# Designing an antibody Fv against a RelE/StbE family toxin

The target is a bacterial RelE/StbE family addiction module toxin.

Target sequence: MKPNRKQINYSIEFLSSAAKEFRKLSLEVKHSLVDPINSLGINPYSHKSKKLANSDLYRIRVGDYRVVYYTNDKDKIVVITKIGHRKEVYK

Starting Fv, numbered sequentially along each chain: VH: EVQLVQSGAEVKKPGESLKISCKASGYTLSGYWIGWVRQMPGKGLEWMGIILLDDSDIRYSPSFQGQVTISADKSISTAYLQWSSLKASDTAMYYCAREAKFNPGLAYWGQGTLVTVSS VL: DIQMTQSPSSLSASVGDRVTITCQASQDIKYELNWYQQKPGKAPKLLIYDAKFLQTGVPSRFSGSGSGTDFTLTISSLQPEDIATYYCQQVYDKNGRTFGQGTKVEIK

Folding the sequences together gives this model.
């Protein structure tokens, strides 16, 4: 049994603006976002993640919604910067 | 590893002021909500109010509006509850608690601060 | 101001019993209700959020149900460590997130 598997566990934090955005979402949308956001704590660089052009930001998709974040690998933090409907989150 | 550490027990007289604190530790940014809950001796829980730690959104229960001041200092991840003039009826255990990341449930609780106000 | 009424105010049950606690809101609060457990001398602990979702680390014998005005916390098989006072809390009113009066659960 090889013990070399490294589990990376990032803490998930929100900017104040993202916390307010999340709180405004409908209950059903909030529930749908929980597992995807928590999965960023296991691996914020999975194949579901897309690095946004000309930035240090990443995003994941959940239905019609997008979660935008950056990482601090030194401190093992994922910082959620924006949550919103795909028509509104990027512009 | 979120921990909420409250300031120590207080014994005060009516009319005195008091400010108690709740310090969050761990990697916590200002994007989370800290609530205050009163529990009078032998009684149930009472929601007092809540603050977003960046001090941009403060909400009070109607029963506590104007009776206490809730504030925060985001630079040290600390929330405060304060009275300008204590009454004997303010004798209680005071808890701070942080909302969960994804819901308004109070998922993390301080150890409580016992405030005793007597002549 | 939304009133939350718990029933019963206290109960005694045997280890292994199914225990049911109810909470009634004075108005429609959708699913915006939480349940807490408080053991003597301890801070409360979140059990259930948004009526039916288990908080991380809470045993599966706890479950929540209901919507609108009528909500239920169920302990499917009471254990000795479940001796506590249980509180519901509505969070529908952002400025008045009132708790119920509590239900004390004891082992007989």
């Amino acid at each position: 049994m090889k013990p070399n598997r490294k589990q990376i566990n990032y803490s998930i934090e929100f900017l104040s603006s993202a916390a307010k955005e999340f709180r405004k979402l409908s209950l059903e949308v909030k529930h749908s976002l929980v597992d995807p956001i928590n999965s960023l704590g296991i691996n914020p660089y999975s194949h579901k993640s897309k690095k946004l052009a000309n930035s240090d930001l990443y995003r994941i998709r959940v239905g019609d919604y997008r979660v935008v974040y950056y990482t601090n690998d030194k401190d093992k933090i994922v910082v959620i910067t924006k949550i919103g409907h795909r028509k509104e989150v990027y512009k | 590893e979120v921990q909420l550490v409250q300031s120590g027990a207080e014994v005060k007289k009516p009319g005195e002021s008091l400010k108690i604190s709740c310090k969050a530790s761990g990697y916590t940014l200002s994007g989370y909500w800290i609530g205050w809950v009163r529990q009078m001796p032998g009684k149930g829980l009472e929601w007092m109010g809540i603050i977003l730690l960046d001090d941009s959104d403060i909400r009070y229960s109607p029963s506590f509006q104007g009776q206490v001041t809730i504030s925060a200092d985001k630079s040290i991840s600390t929330a405060y509850l304060q009275w300008s003039s204590l009454k004997a009826s303010d004798t209680a255990m005071y808890y701070c608690a942080r909302e969960a990341k994804f819901n308004p449930g109070l998922a993390y609780w301080g150890q409580g601060t016992l405030v005793t106000v007597s002549s | 101001d939304i009133q939350m009424t718990q029933s019963p105010s206290s109960l005694s049950a045997s280890v292994g019993d199914r225990v049911t606690i109810t909470c009634q809101a004075s108005q429609d609060i959708k699913y915006e209700l939480n349940w807490y457990q408080q053991k003597p001398g301890k801070a409360p602990k979140l059990l259930i959020y948004d009526a039916k979702f288990l908080q991380t680390g809470v045993p599966s014998r706890f479950s929540g149900s209901g919507s609108g005005t009528d909500f239920t916390l169920t302990i499917s098989s009471l254990q000795p460590e479940d001796i506590a006072t249980y509180y519901c809390q509505q969070v529908y009113d952002k400025n008045g997130r009132t708790f119920g009066q509590g239900t004390k659960v004891e082992i007989k």

All structures and outcomes described here are computed predictions, and none comes from an experiment.

## The VH loops

What do VH Ser30→Thr in CDR-H1 and VH Leu52→Asp in CDR-H2 do to the starting design?

Prediction: Computed binding goes down. Neither Fv is placed reliably on the target, so contacts cannot explain why.

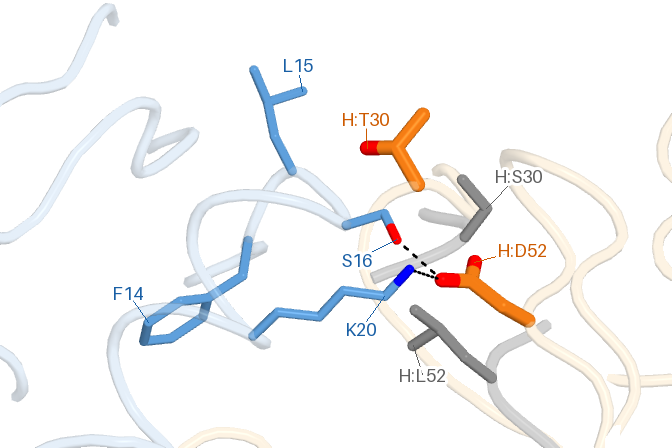
VH Ser30→Thr and Leu52→Asp near target Phe14, Leu15, Ser16 and Lys20, with old side chains gray, new ones orange and target residues blue. Each close-up shows one of several predicted models, with close polar atoms joined by dashes; the text goes by what most predictions agree on, which may be fewer bonds.

How does VH Gly31→Ser in CDR-H1 fare alongside VH Glu99→Asp in CDR-H3?

Prediction: This candidate scores below the start. It adds a hydroxyl and shortens an acid, and the binding mode stays uncertain.

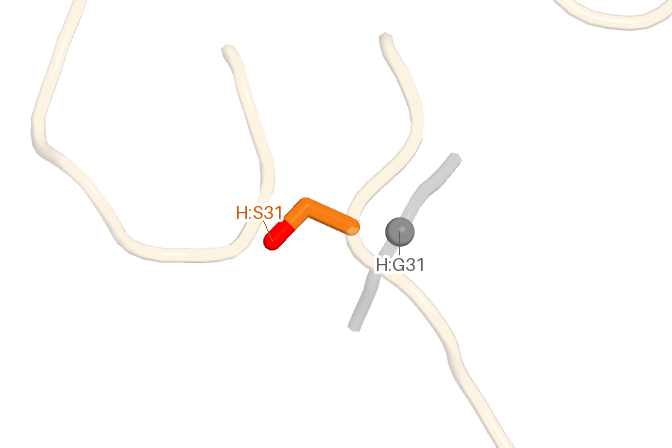
VH Gly31→Ser, with the old binder overlaid on the new pose and no target residue close enough to draw.

What follows from replacing aromatic rings through VH Trp33→Asp and Phe102→Ala?

Prediction: The pair is predicted to be harmful. Lost nonpolar surface in CDR-H1 and CDR-H3 may matter, but no dependable complex shows this.

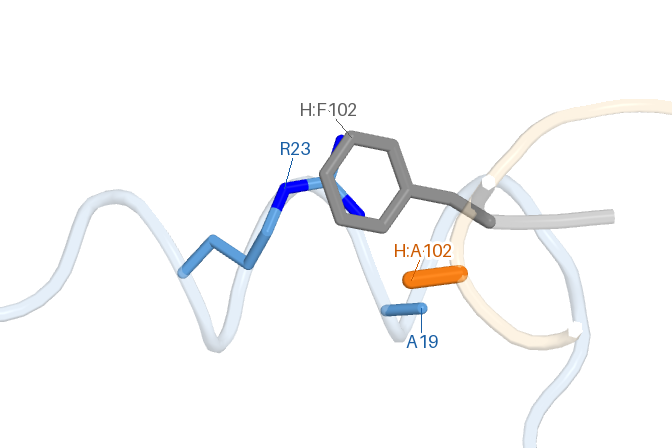
VH Phe102→Ala near target Ala19 and Arg23, with the old binder overlaid on the new pose.

What about VH Phe102→Ile alone?

Prediction: Predicted affinity falls, although the side chain stays hydrophobic. The pose remains unresolved, and the start is still the current lead.

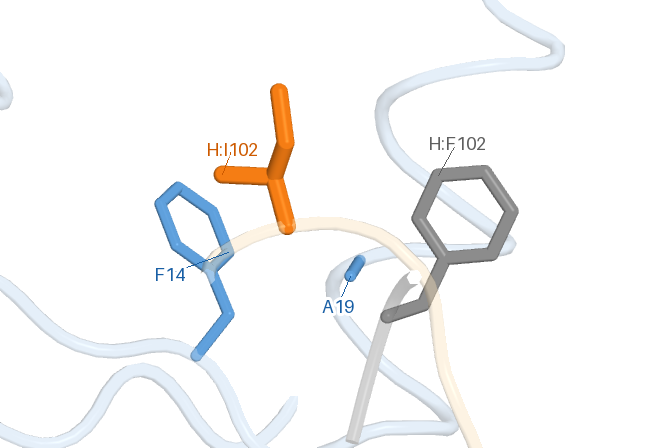
VH Phe102→Ile near target Phe14 and Ala19, with the old binder overlaid on the new pose.

How does CDR-H3 respond to VH Lys101→Leu?

Prediction: Computed binding goes up, and this candidate becomes the current lead. A well-defined pose emerges, with VH Leu101 against target Ile12 and Phe14. These nonpolar strand residues probably suit a hydrocarbon better than a charged lysine.

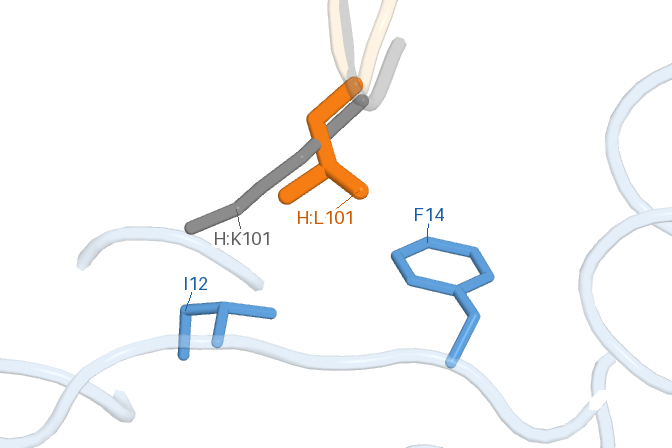
VH Lys101→Leu beside target Ile12 and Phe14.

## Around the target's strand and helices

What happens with VH Tyr27→Pro in CDR-H1?

Prediction: Predicted affinity falls sharply. The tyrosine only grazes target Glu13, yet with proline the Fv has no settled placement. Proline's restricted backbone may distort the loop.

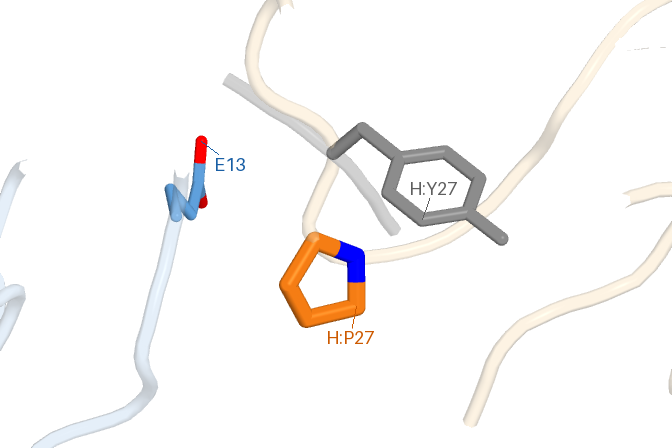
VH Tyr27→Pro near target Glu13, overlaid on the earlier pose.

Where does a candidate with VH Ala100→Gly and VL Glu32→Tyr stand?

Prediction: It scores about level with the current lead and is not kept. VH position 100 has no lasting contact either way, and VL position 32 gives up a faint touch on target Leu27. The pose shifts, bringing VL Asp50 and Phe53 against that leucine. Meanwhile VH Ser30 loses its backbone hydrogen bond to target Ser16, and VH Trp33 and Leu52 leave target Arg23 and Lys20, respectively. Gains and losses may cancel.

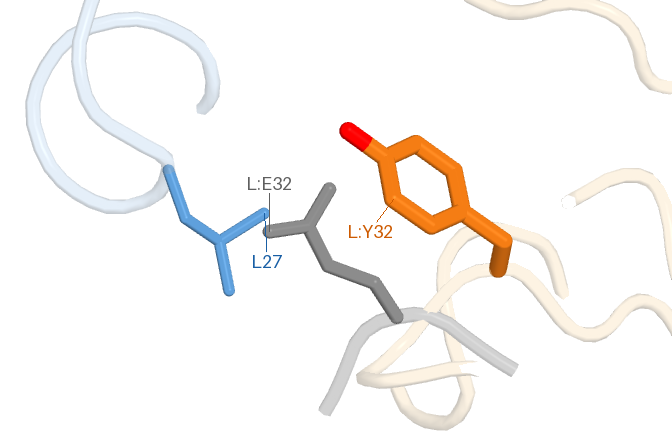
VL Glu32→Tyr near target Leu27.

What does VH Leu101→Met do?

Prediction: This candidate is predicted to bind much more weakly. Leucine's packing against target Ile12 and Phe14 gives way to an uncertain pose. Methionine is also nonpolar, but its flexibility may be costly in this background.

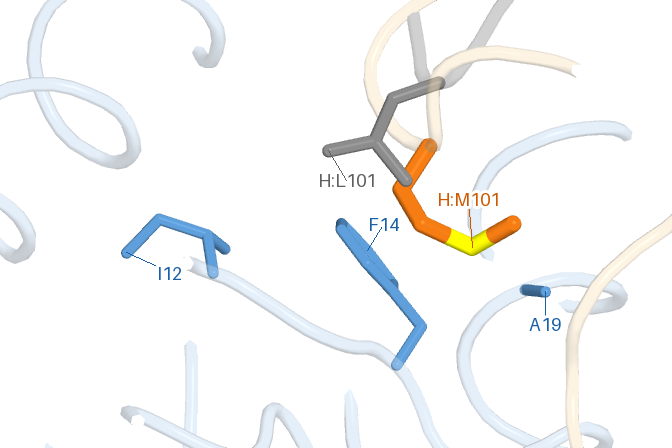
VH Leu101→Met near target Ile12, Phe14 and Ala19.

How does VL Asp50→Gly in CDR-L2 fare?

Prediction: Computed binding goes down steeply. The aspartate hydrogen-bonds to target His31, whereas glycine has no side chain to offer and leaves the complex poorly defined. That bond may help position VL on the helix.

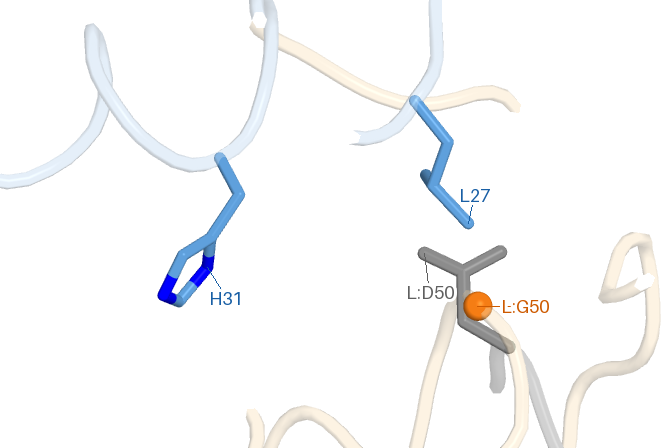
VL Asp50→Gly near target Leu27 and His31.

What results from combining VH Asp54→Asn with VH Leu101→Val?

Prediction: The candidate scores far below the current lead. Beforehand, VH Asp54 touches and hydrogen-bonds to target Ser16, while VH Leu101 covers target Ile12 and Phe14. Afterward no reliable pose remains. The lost charge, valine's shorter reach or both could be responsible.

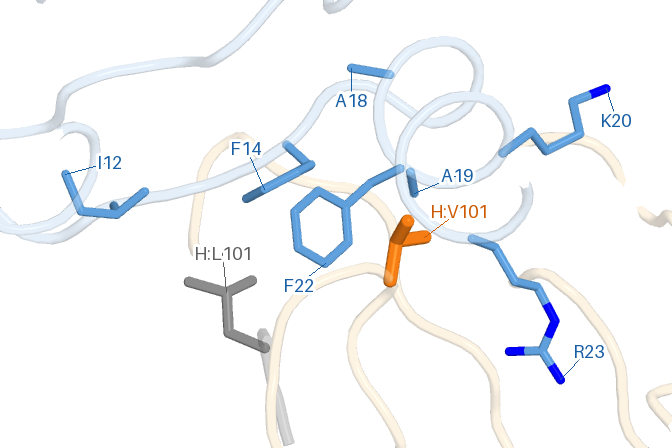
VH Leu101→Val overlaid on the earlier pose, near target residues including Ile12, Phe14 and Phe22.

And VH Leu101→Gly by itself?

Prediction: Predicted affinity falls, and the current lead keeps its leucine. Glycine has no side chain to rest on target Ileu12 and Phe14, which plausibly explains why its placement is uncertain.

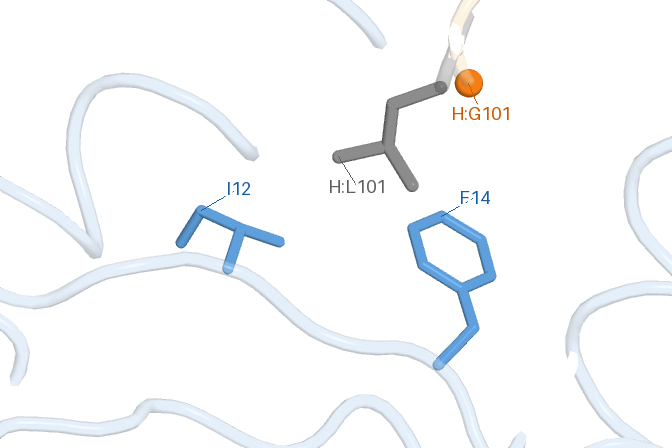
VH Leu101→Gly near target Ile12 and Phe14, overlaid on the earlier pose.

## CDR-H1, CDR-H2 and CDR-L2

What is the effect of VH Thr28→Arg together with VL Phe53→Tyr?

Prediction: The pair is predicted to be helpful, and both mutations join the current lead. Arginine keeps the backbone hydrogen bond to target Glu13 and the packing against target Ile77, while trading threonine's side-chain bond to that glutamate for a salt bridge with target Asp75. Either ring at VL position 53 lies against target His31.

Elsewhere, VH Tyr27 gains a hydrogen bond to the target Phe14 backbone, and VH Asp55 and Asp57 form salt bridges with target Lys20. Hydrogen bonds from VH Ser30 to target Ser16 and VH Ser56 to target Lys20 disappear. Better charge pairing may explain the gain, but neither mutation can be credited alone.

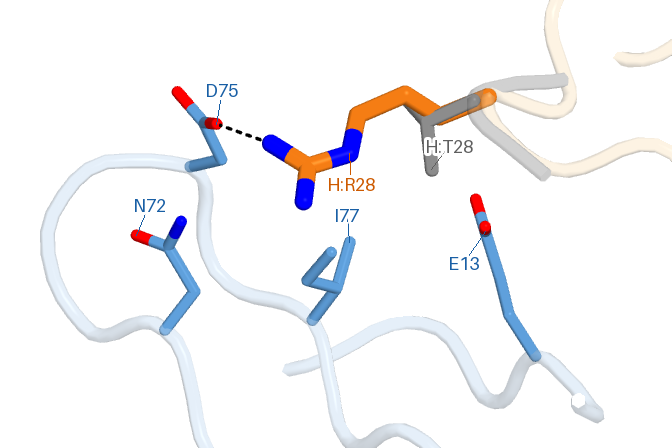
VH Thr28→Arg among target Glu13, Asn72, Asp75 and Ile77.

How does VH Leu29→Gly compare?

Prediction: Computed binding goes down. The backbone hydrogen bond to target Glu13 survives, but packing against target Glu13 and Val79 is lost, as is the salt bridge from VH Asp57 to target Lys20. A new bond between the backbones of VH Gly31 and target Phe14 apparently cannot compensate.

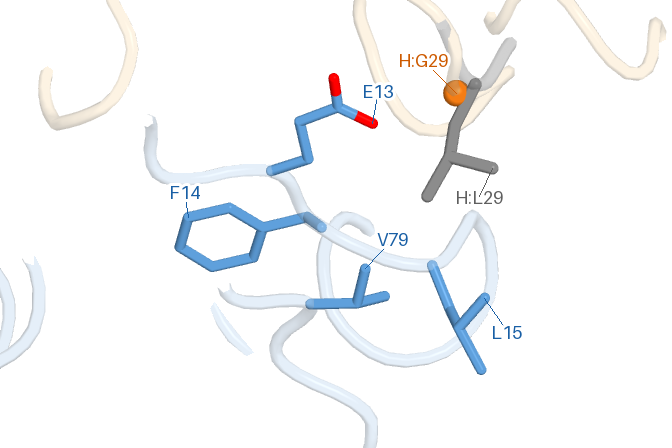
VH Leu29→Gly near target Glu13, Phe14, Leu15 and Val79.

What does adding a charge through VL Thr56→Glu do?

Prediction: The mutation is predicted to be harmless but brings no clear gain, and it is not carried forward. Neither residue at this CDR-L2 position engages the target consistently.

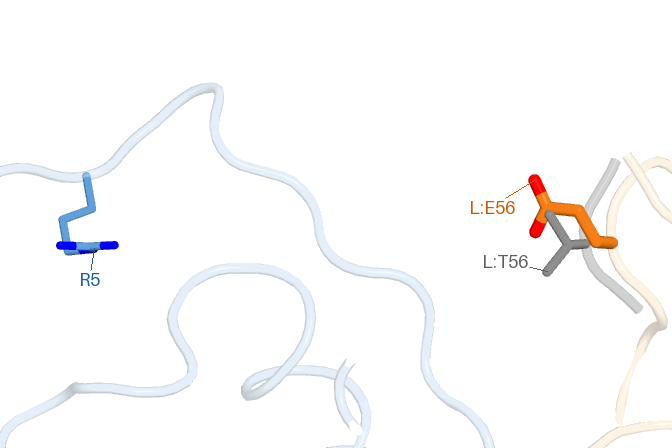
VL Thr56→Glu with target Arg5.

What about removing a charge through VH Asp57→Asn?

Prediction: Predicted affinity falls a long way. The aspartate lies against target Lys20 and forms a salt bridge with it, while the similarly sized amide yields no trustworthy pose. This suggests that the charge matters here.

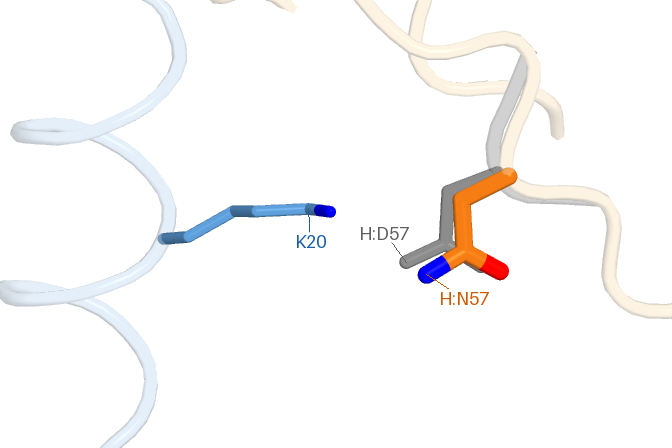
VH Asp57→Asn near target Lys20, overlaid on the earlier pose.

## CDR-H3 and CDR-H1

How does VH Pro104→Glu in CDR-H3 turn out?

Prediction: This candidate is predicted to bind much more tightly and becomes the current lead. Proline makes no persistent contact, whereas glutamate rests against target Arg23. Opposite charges or a freer backbone may help, although no salt bridge is modelled for the new residue. The gain comes despite VH Tyr27 losing its bond to target Phe14 and VL Tyr31 leaving target Leu27.

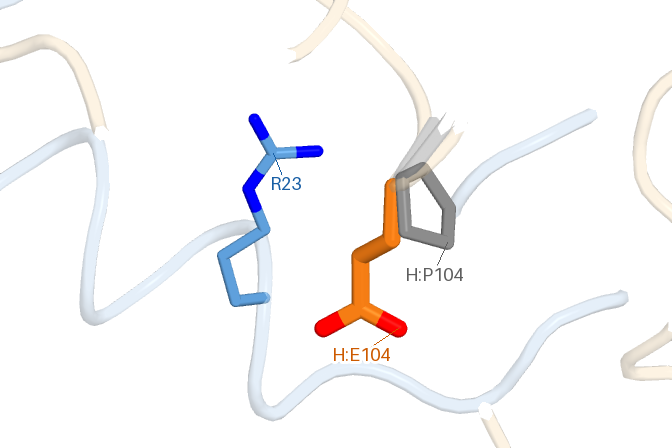
VH Pro104→Glu beside target Arg23.

What does VH Leu101→Met do in this background?

Prediction: Predicted affinity rises, and methionine enters the current lead. Both side chains contact target Ile12 and Phe14, so the contacts do not explain why the same mutation now helps. Perhaps the intervening mutations steady the Fv enough for a flexible side chain to fit well.

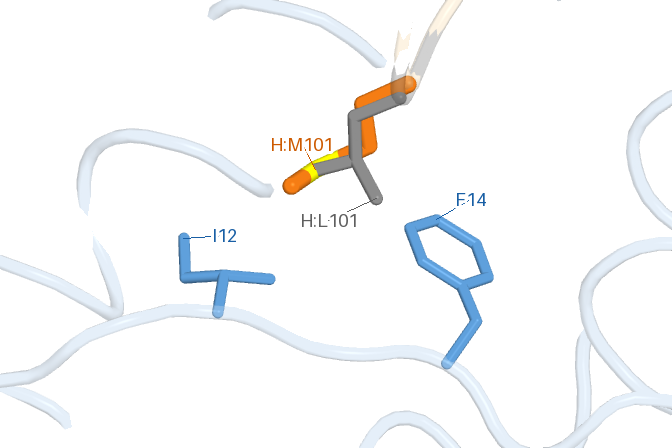
VH Leu101→Met beside target Ile12 and Phe14.

What happens when VH Arg28→Thr accompanies VH Trp33→His?

Prediction: The candidate scores far below the current lead. Threonine hydrogen-bonds to target Glu13 through backbone and side chain, but lacks arginine's salt bridge with target Asp75 and contact with target Ile77. Tryptophan spans target Ala19, Lys20 and Arg23, while the smaller histidine only brushes that arginine. VH Leu52 and Asp54 also lose packing against target Lys20 and Ser16, respectively. Either mutation could drive the drop.

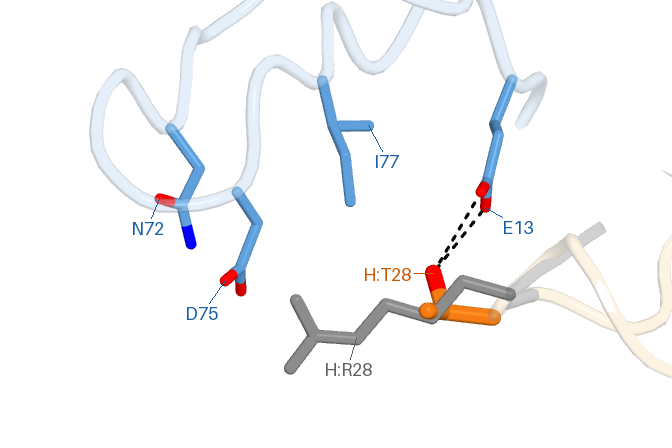
VH Arg28→Thr among target Glu13, Asn72, Asp75 and Ile77.

## The whole interface

The best design carries VH Thr28→Arg, Lys101→Met and Pro104→Glu, plus VL Phe53→Tyr. It scores far above the start and has a confidently modelled interface.

Final sequence: VH: EVQLVQSGAEVKKPGESLKISCKASGYRLSGYWIGWVRQMPGKGLEWMGIILLDDSDIRYSPSFQGQVTISADKSISTAYLQWSSLKASDTAMYYCAREAMFNEGLAYWGQGTLVTVSS VL: DIQMTQSPSSLSASVGDRVTITCQASQDIKYELNWYQQKPGKAPKLLIYDAKYLQTGVPSRFSGSGSGTDFTLTISSLQPEDIATYYCQQVYDKNGRTFGQGTKVEIK

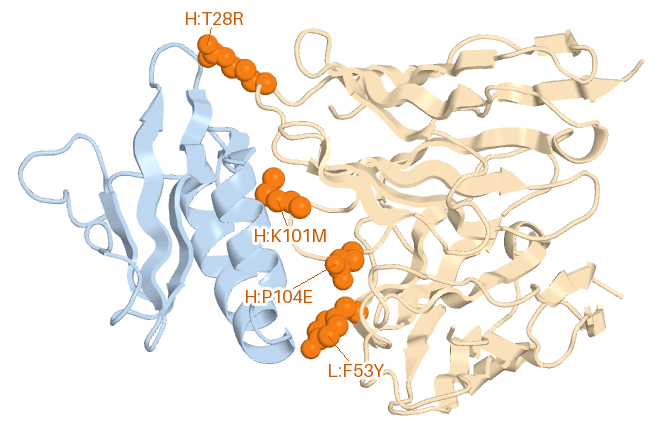
The final complex, with the target pale blue, the binder pale orange and side chains that differ from the start as orange spheres.

The predictions favor nonpolar side chains in CDR-H3. VH position 101 needs leucine or methionine, depending on background, against target Ile12 and Phe14. Beside it, VH Phe102 meets target Phe14, Phe22, Val34, Ile37 and Asn38. In CDR-H1, they favor VH Arg28 and Leu29 holding target Glu13 through their backbones while reaching target Asp75, Ile77 and Val79, with the broad ring of VH Trp33 across the helix.

Acids appear to suit the target's basic helix face: VH Glu99 and Glu104 at target Arg23, VH Asp55 at target Lys20, and VH Asp54 at nearby target Ser16. VH Asp57 also seems worth keeping, although its salt bridge is not among the final contacts. At target His31, the favored design offers a hydrogen bond from VL Asp50 and a ring at VL position 53.

The predictions argue against proline at VH position 27, lysine or glycine at VH position 101, trimming the packing side chains, and removing acids from the interface.